Mutational analysis of a minibinder against a Hyphomonas DUF4440 domain-containing protein

Target sequence: MNSASFRTWHGLSAALTSLGMMSFTACASLQPAPAPQQSEQEARGEVDTTRARFMAAMAASDFAALAEIVDPDAVMIGAGSAGHLKMYAAAGEGLAPEYRIEISPQEFVMMDQEWAFERGTSVQSWQPEGEAKREEVRNSYLLILRNVDGQWKPYREVASALPPPGGWPEDGE

Starting binder sequence: MKYKIIVLKSENRIVIFIFEFDENGNASIEKYEPYKKKKLPKKFEEFEVENEEEAKKIIEEKKK

Folding the sequences together gives this model.
Amino acid sequence: MNSASFRTWHGLSAALTSLGMMSFTACASLQPAPAPQQSEQEARGEVDTTRARFMAAMAASDFAALAEIVDPDAVMIGAGSAGHLKMYAAAGEGLAPEYRIEISPQEFVMMDQEWAFERGTSVQSWQPEGEAKREEVRNSYLLILRNVDGQWKPYREVASALPPPGGWPEDGE
Amino acid sequence: MKYKIIVLKSENRIVIFIFEFDENGNASIEKYEPYKKKKLPKKFEEFEVENEEEAKKIIEEKKK
């Protein structure tokens, strides 16, 4: 979730923070708003759905979908490992060629109706032009989720690159 | 940034995450769940600090 290209995530966050229409809250409503009450199981199901949508949107380079999925105030921090630098160099302005992310959640905790967190691992991969084999970067992540009207949206992410199977590439590459 | 601290609080629970980043951007992640009886000021806090001593002070403050 989220250890996408460092440039991509920064650009996405900037694009999400100020777009379009002002919405206003109708302060004249006196009825109590129905609170979106969720069990932890329901919250987990919503988060599983969001994760699937996120992975699909990333694979399709569907930035309009990503803008709906991620909280507009989200901040994402990627690792600066050698694998990430190679991925960023391949990406240009968008995502690396034939980019794909697979996210494996390992722990989900609903703190209350507003905040939750998920820990897990992910694998980002891409196909360099003219190459038969895909490149990969593995990550460990913590994702903070904020509930907005029953939708659990990514709000903060911290990620660290994990070594690939067989160890890190040689230095200087 | 060398350390990032995220604090989540709910009615009777505190979870503190501490990330220490190395030169390559790899992070070690630690989680603390101190016992808390009550009192719920802020539900989400985050801190970025440069050194271990400052991080430890924040962690000790937030455990209480």

The site on the target, a DUF4440 domain-containing protein from Hyphomonas, lay mainly on β-strands. It combined a hydrophobic surface (I77, M111, W115, F117, L142, I144, Y155 and V158) with the charged residues E107, D112, R119 and R156 and a loop running from G78 to S81. The 64-residue binder met it with residues from four strands. Every structure and every effect on binding described here came from computation rather than experiment. Each round was compared with the parent sequence, meaning the best design up to that point. Mutations always refer to the binder.

Round 1 introduced F17K, and the modelled interaction became far weaker. In the parent sequence, F17 on the second strand lay against target F117 and L142, whereas the variant could not be placed on the target with confidence. Lysine probably suited this spot poorly because it brought a charge, costly to remove from water, onto a nonpolar surface.

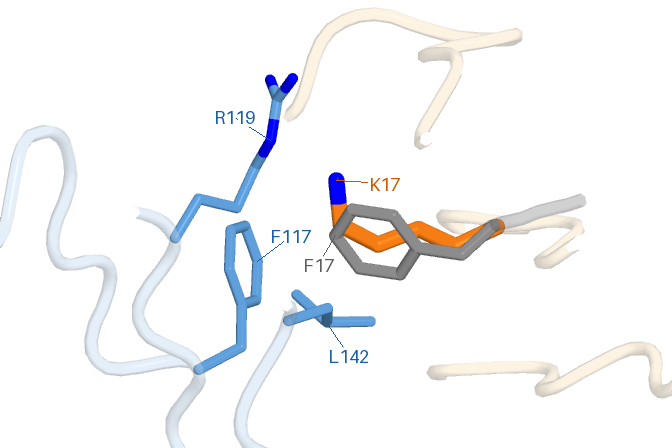
F17K overlaid on the parent pose beside target F117, R119 and L142, with the old side chain in gray, the new one in orange and target residues in blue. Dashes in these pictures mark polar contacts in a single prediction; the text counts only contacts that most of the models share.

In round 2, R13Q weakened the modelled interaction. Glutamine rested on target M111 as arginine had, and elsewhere binder K31 moved away from the like charge of target R119. Neither observation explained the loss, although the length or charge of arginine may have mattered.

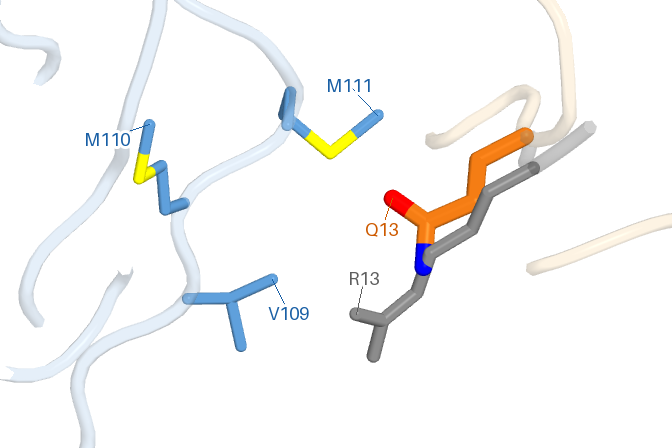
R13Q with target V109, M110 and M111.

Y32I, in round 3, gave a stronger modelled interaction and was carried forward. Neither tyrosine nor isoleucine at this third-strand position made steady contact with the target, so the benefit was presumably indirect, perhaps reflecting the preference of β-branched residues for strands. Binder K31 again left the vicinity of target R119, but that had also happened in round 2 without a gain.

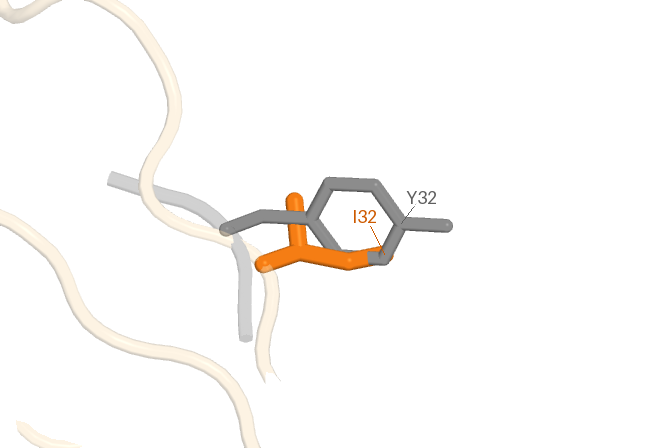
Y32I, with no target residue near enough to be drawn.

With P34R in round 4, the modelled interaction grew weaker. Proline had made no steady contact, while arginine formed a salt bridge with target E107 and came close to the positive R119. The binder shifted, gaining contacts around target I77, G78 and A79, but its K31 lost the bridge to E107, its L8 left F117 and its F21 left V158. The new salt bridge thus replaced an existing one, apparently at some cost to hydrophobic packing.

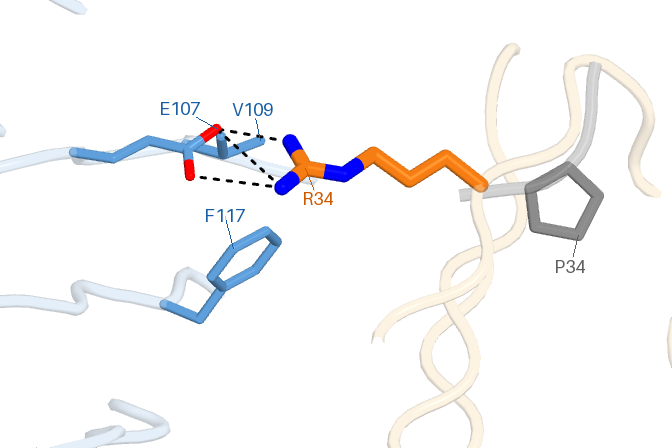
P34R with target E107, V109 and F117, the earlier binder overlaid on the new pose.

Round 5 tested R13L, which left the modelled interaction much weaker. The contact between arginine and target M111 gave way to a complex with no reliable arrangement. Leucine might seem a natural partner for methionine, but this result and R13Q together suggested that the position benefited from a long chain with a charged tip.

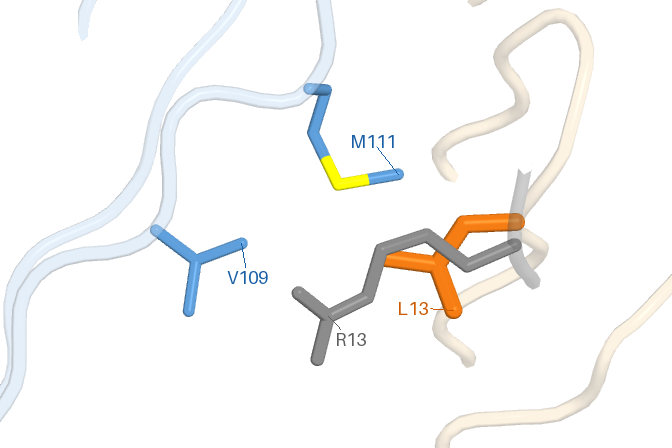
R13L with target V109 and M111.

Round 6 combined I29E and E46Y, and the modelled interaction weakened sharply. Binder I29 had only grazed the target around L142 and V158, while E46 on the fourth strand had formed a salt bridge with target R156. No dependable pose emerged for the variant. Either a new charge near nonpolar residues or the loss of the bridge could have been responsible.

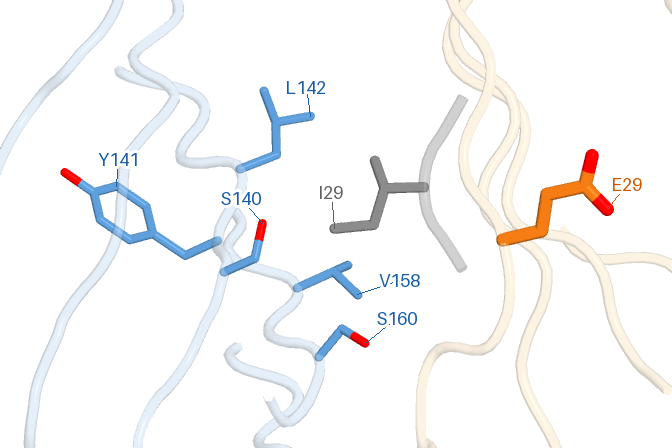
I29E overlaid on the parent pose, with target S140, Y141, L142, V158 and S160.

In round 7, K4Y together with P34R made the modelled interaction far stronger, and both entered the parent sequence. On the first strand, K4 had lain against target I77 with its charge close to R156. Tyrosine removed that likely repulsion and covered both I77 and V158. R34, like the proline before it, made no steady contact this time, and binder K31 returned to the neighbourhood of target R119. Since P34R alone had been unfavorable, tyrosine was the more plausible source of the gain, although K4Y was not tested by itself.

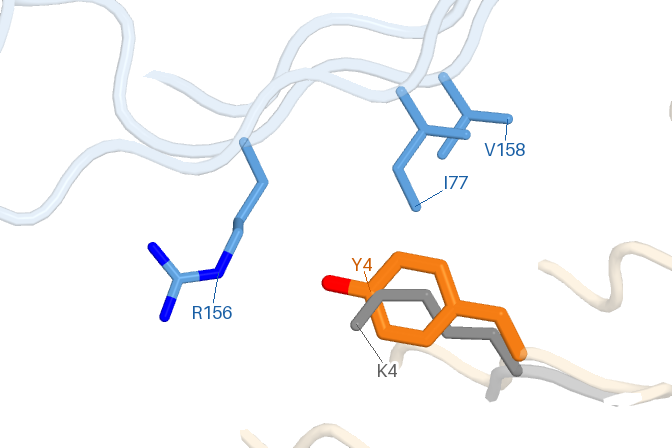
K4Y with target I77, R156 and V158.

A much weaker modelled interaction followed S28I in round 8. Serine on the third strand had brushed target S160, whereas isoleucine found no steady partner. Elsewhere, binder L8 lost target W115, binder I32 settled against target R119, and R34 took over from K31 as the partner of target E107. The bulkier side chain may have disturbed how this strand sat on the target.

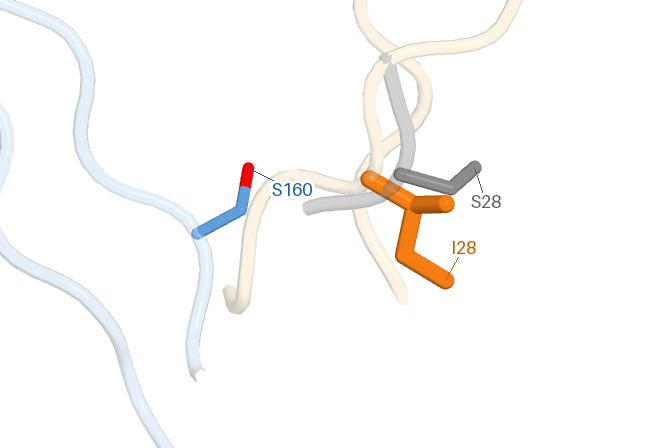
S28I with target S160.

Round 9 made the conservative mutation I29L, and the modelled interaction weakened. A slight contact with target L142 was exchanged for equally slight ones with R119 and S160. Binder I32 again met R119, and R34 displaced K31 at target E107 while itself approaching R119. The branching of isoleucine may therefore have helped to position the strand.

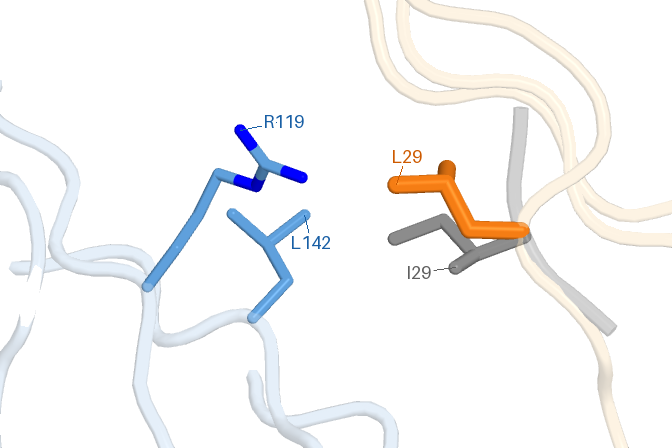
I29L with target R119 and L142.

E48T, in round 10, left the modelled interaction essentially unchanged and was not retained. Neither residue at this fourth-strand position engaged the target steadily, consistent with a peripheral role. Binder K42 gained contacts with target E114 and W115, and binder L8 lost F117, with no evident net effect.

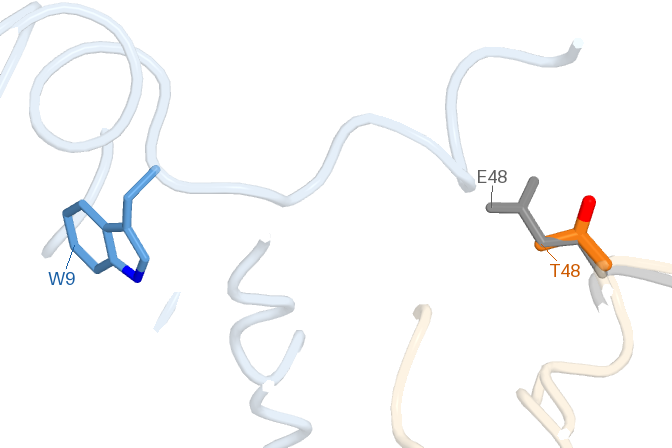
E48T with target W9.

Round 11 paired I29L with K62N and produced a far weaker modelled interaction. The contacts changed as in round 9, and position 62, in the binder's helix, stayed off the target. The larger loss than with I29L alone pointed to an added cost from K62N. The contacts did not explain it, though asparagine is generally less suited to helices than lysine.

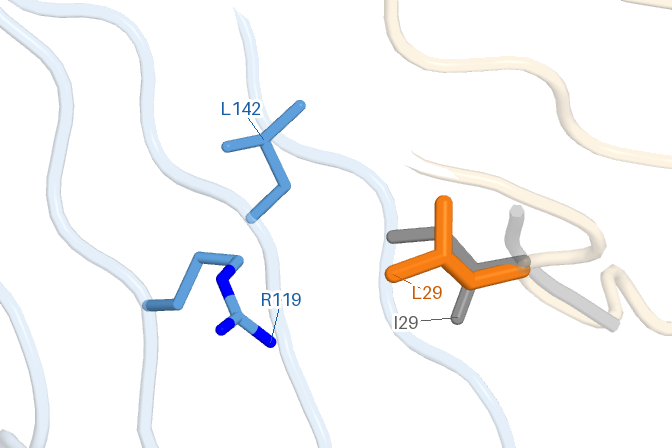
I29L, from the double mutant, with target R119 and L142.

When F17S and E50S were introduced in round 12, the modelled interaction became much weaker. Binder F17 had been lying against target F117, R119 and L142, but serine only just reached L142. Position 50, in a loop, made no steady contact in either form. The binder shifted, its N26 traded a hydrogen bond to the backbone of target A161 for one to S81, and R34 replaced K31 at target E107. Given the result with F17K, removal of the aromatic ring was the likelier cause.

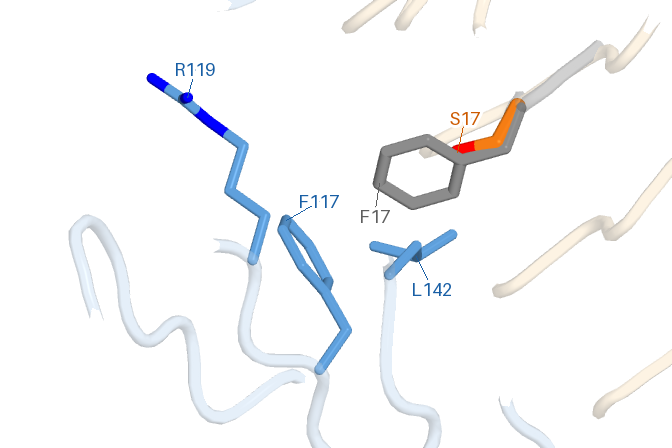
F17S with target F117, R119 and L142.

In round 13, N24T made no appreciable difference to the modelled interaction, and the parent sequence was kept. Both residues at this loop position only skimmed target G80, so exchanging one small polar side chain for another probably altered little. As in round 10, binder L8 slipped off target F117 without an apparent penalty.

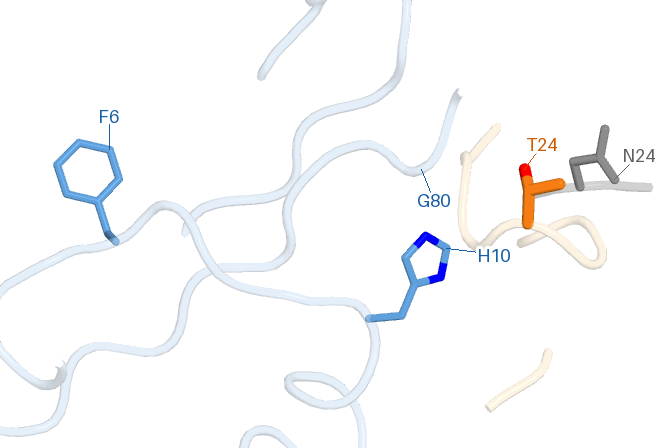
N24T with target F6, H10 and G80.

L8A greatly weakened the modelled interaction in round 14. Leucine on the first strand had nestled among target M111, W115, F117 and I144, of which alanine reached only M111. The binder moved, and its N26 lost a hydrogen bond to the backbone of target G80. New contacts, from binder F21 to target G78 and a salt bridge from binder K42 to target D112, apparently could not make up for the underfilled hydrophobic patch.

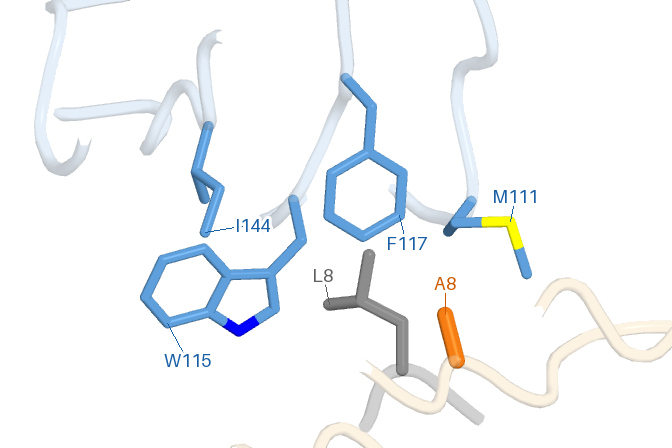
L8A with target M111, W115, F117 and I144.

Round 15 combined S28I with K36E, and the modelled interaction was far weaker. Isoleucine touched target S160 only lightly, as serine had, and loop position 36 had no steady partner before or after. Once more binder I32 met target R119 and R34 replaced K31 at target E107. S28I alone had caused a large loss, so it was probably sufficient here.

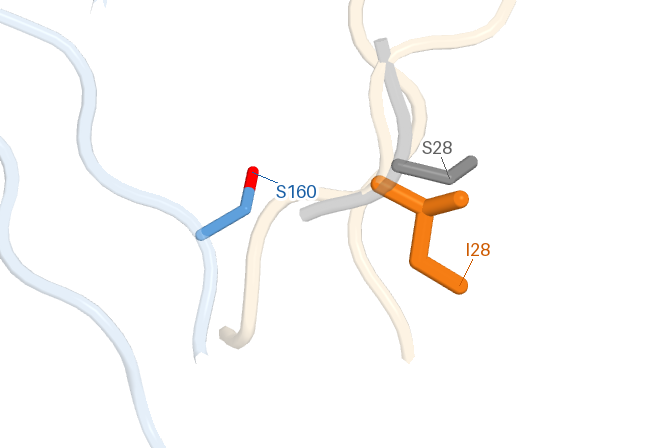
S28I, from the double mutant, with target S160.

F21W and E46R, in round 16, weakened the modelled interaction greatly. Tryptophan kept the contacts of binder F21 with target I77 and V158 and also reached target F6, although binder N26 lost its hydrogen bond to target A161. At position 46, the salt bridge with target R156 became a meeting of two positive charges. This reversal offered the simpler explanation, but the two mutations were not separated.

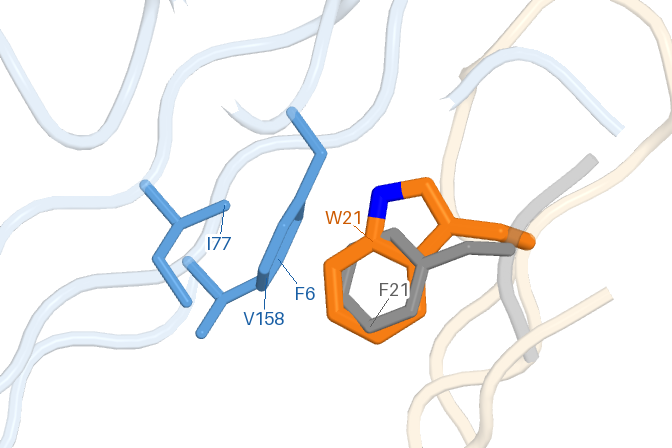
F21W with target F6, I77 and V158.

Round 17 brought together Y4K and S28K, giving a much weaker modelled interaction. Lysine at position 4 kept target I77 but lost V158 and again stood near R156, while K28 made only glancing contact with V158 and S160. The binder shifted and found some new packing, but its N26 lost the hydrogen bonds to target G80 and A161. The result agreed with a preference for both Y4 and S28 without isolating either.

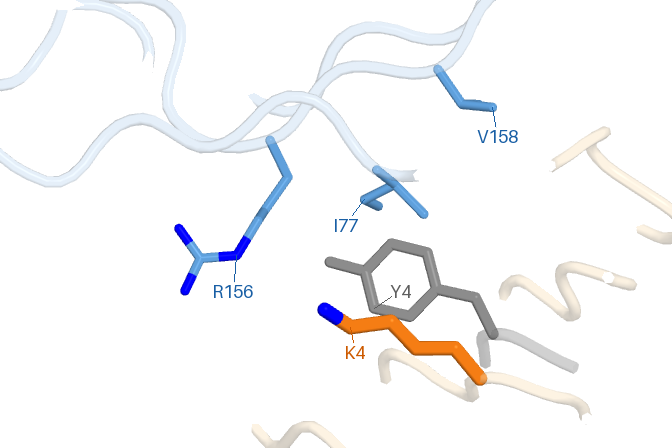
Y4K with target I77, R156 and V158.

The best design overall was that of round 7, carrying K4Y, Y32I and P34R. Its modelled interaction was far stronger than that of the starting binder, and its interface was predicted with confidence.

Final binder sequence: MKYYIIVLKSENRIVIFIFEFDENGNASIEKIERYKKKKLPKKFEEFEVENEEEAKKIIEEKKK

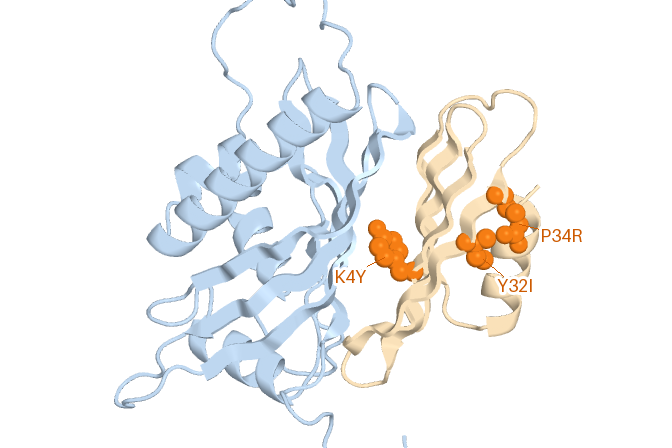
The final complex, with the target in pale blue, the binder in pale orange and the side chains that differ from the start as orange spheres.

Overall, the predictions favored a binder that covered the target's hydrophobic surface with sizeable nonpolar side chains. The clearest cases were L8, against target M111, W115, F117 and I144, and F17, against target F117 and L142. Tyrosine appeared preferable to lysine at position 4, over target I77 and V158 and near R156. Binder I6, V15, F19, F21 and F44 completed this surface, though none was varied alone. Around it, the favored design had arginine at position 13, a small serine at 28 and isoleucine at 29 and 32. It also had hydrogen bonds from N26 and A27 to the target's G80, S160 and A161, and salt bridges from K31 to target E107 and from E46 to target R156. The predictions argued against shrinking or charging the central hydrophobic residues, enlarging position 28, placing positive charge near target R156, and mutations that let R34 take target E107 from K31, an exchange seen only in variants with weaker modelled interactions.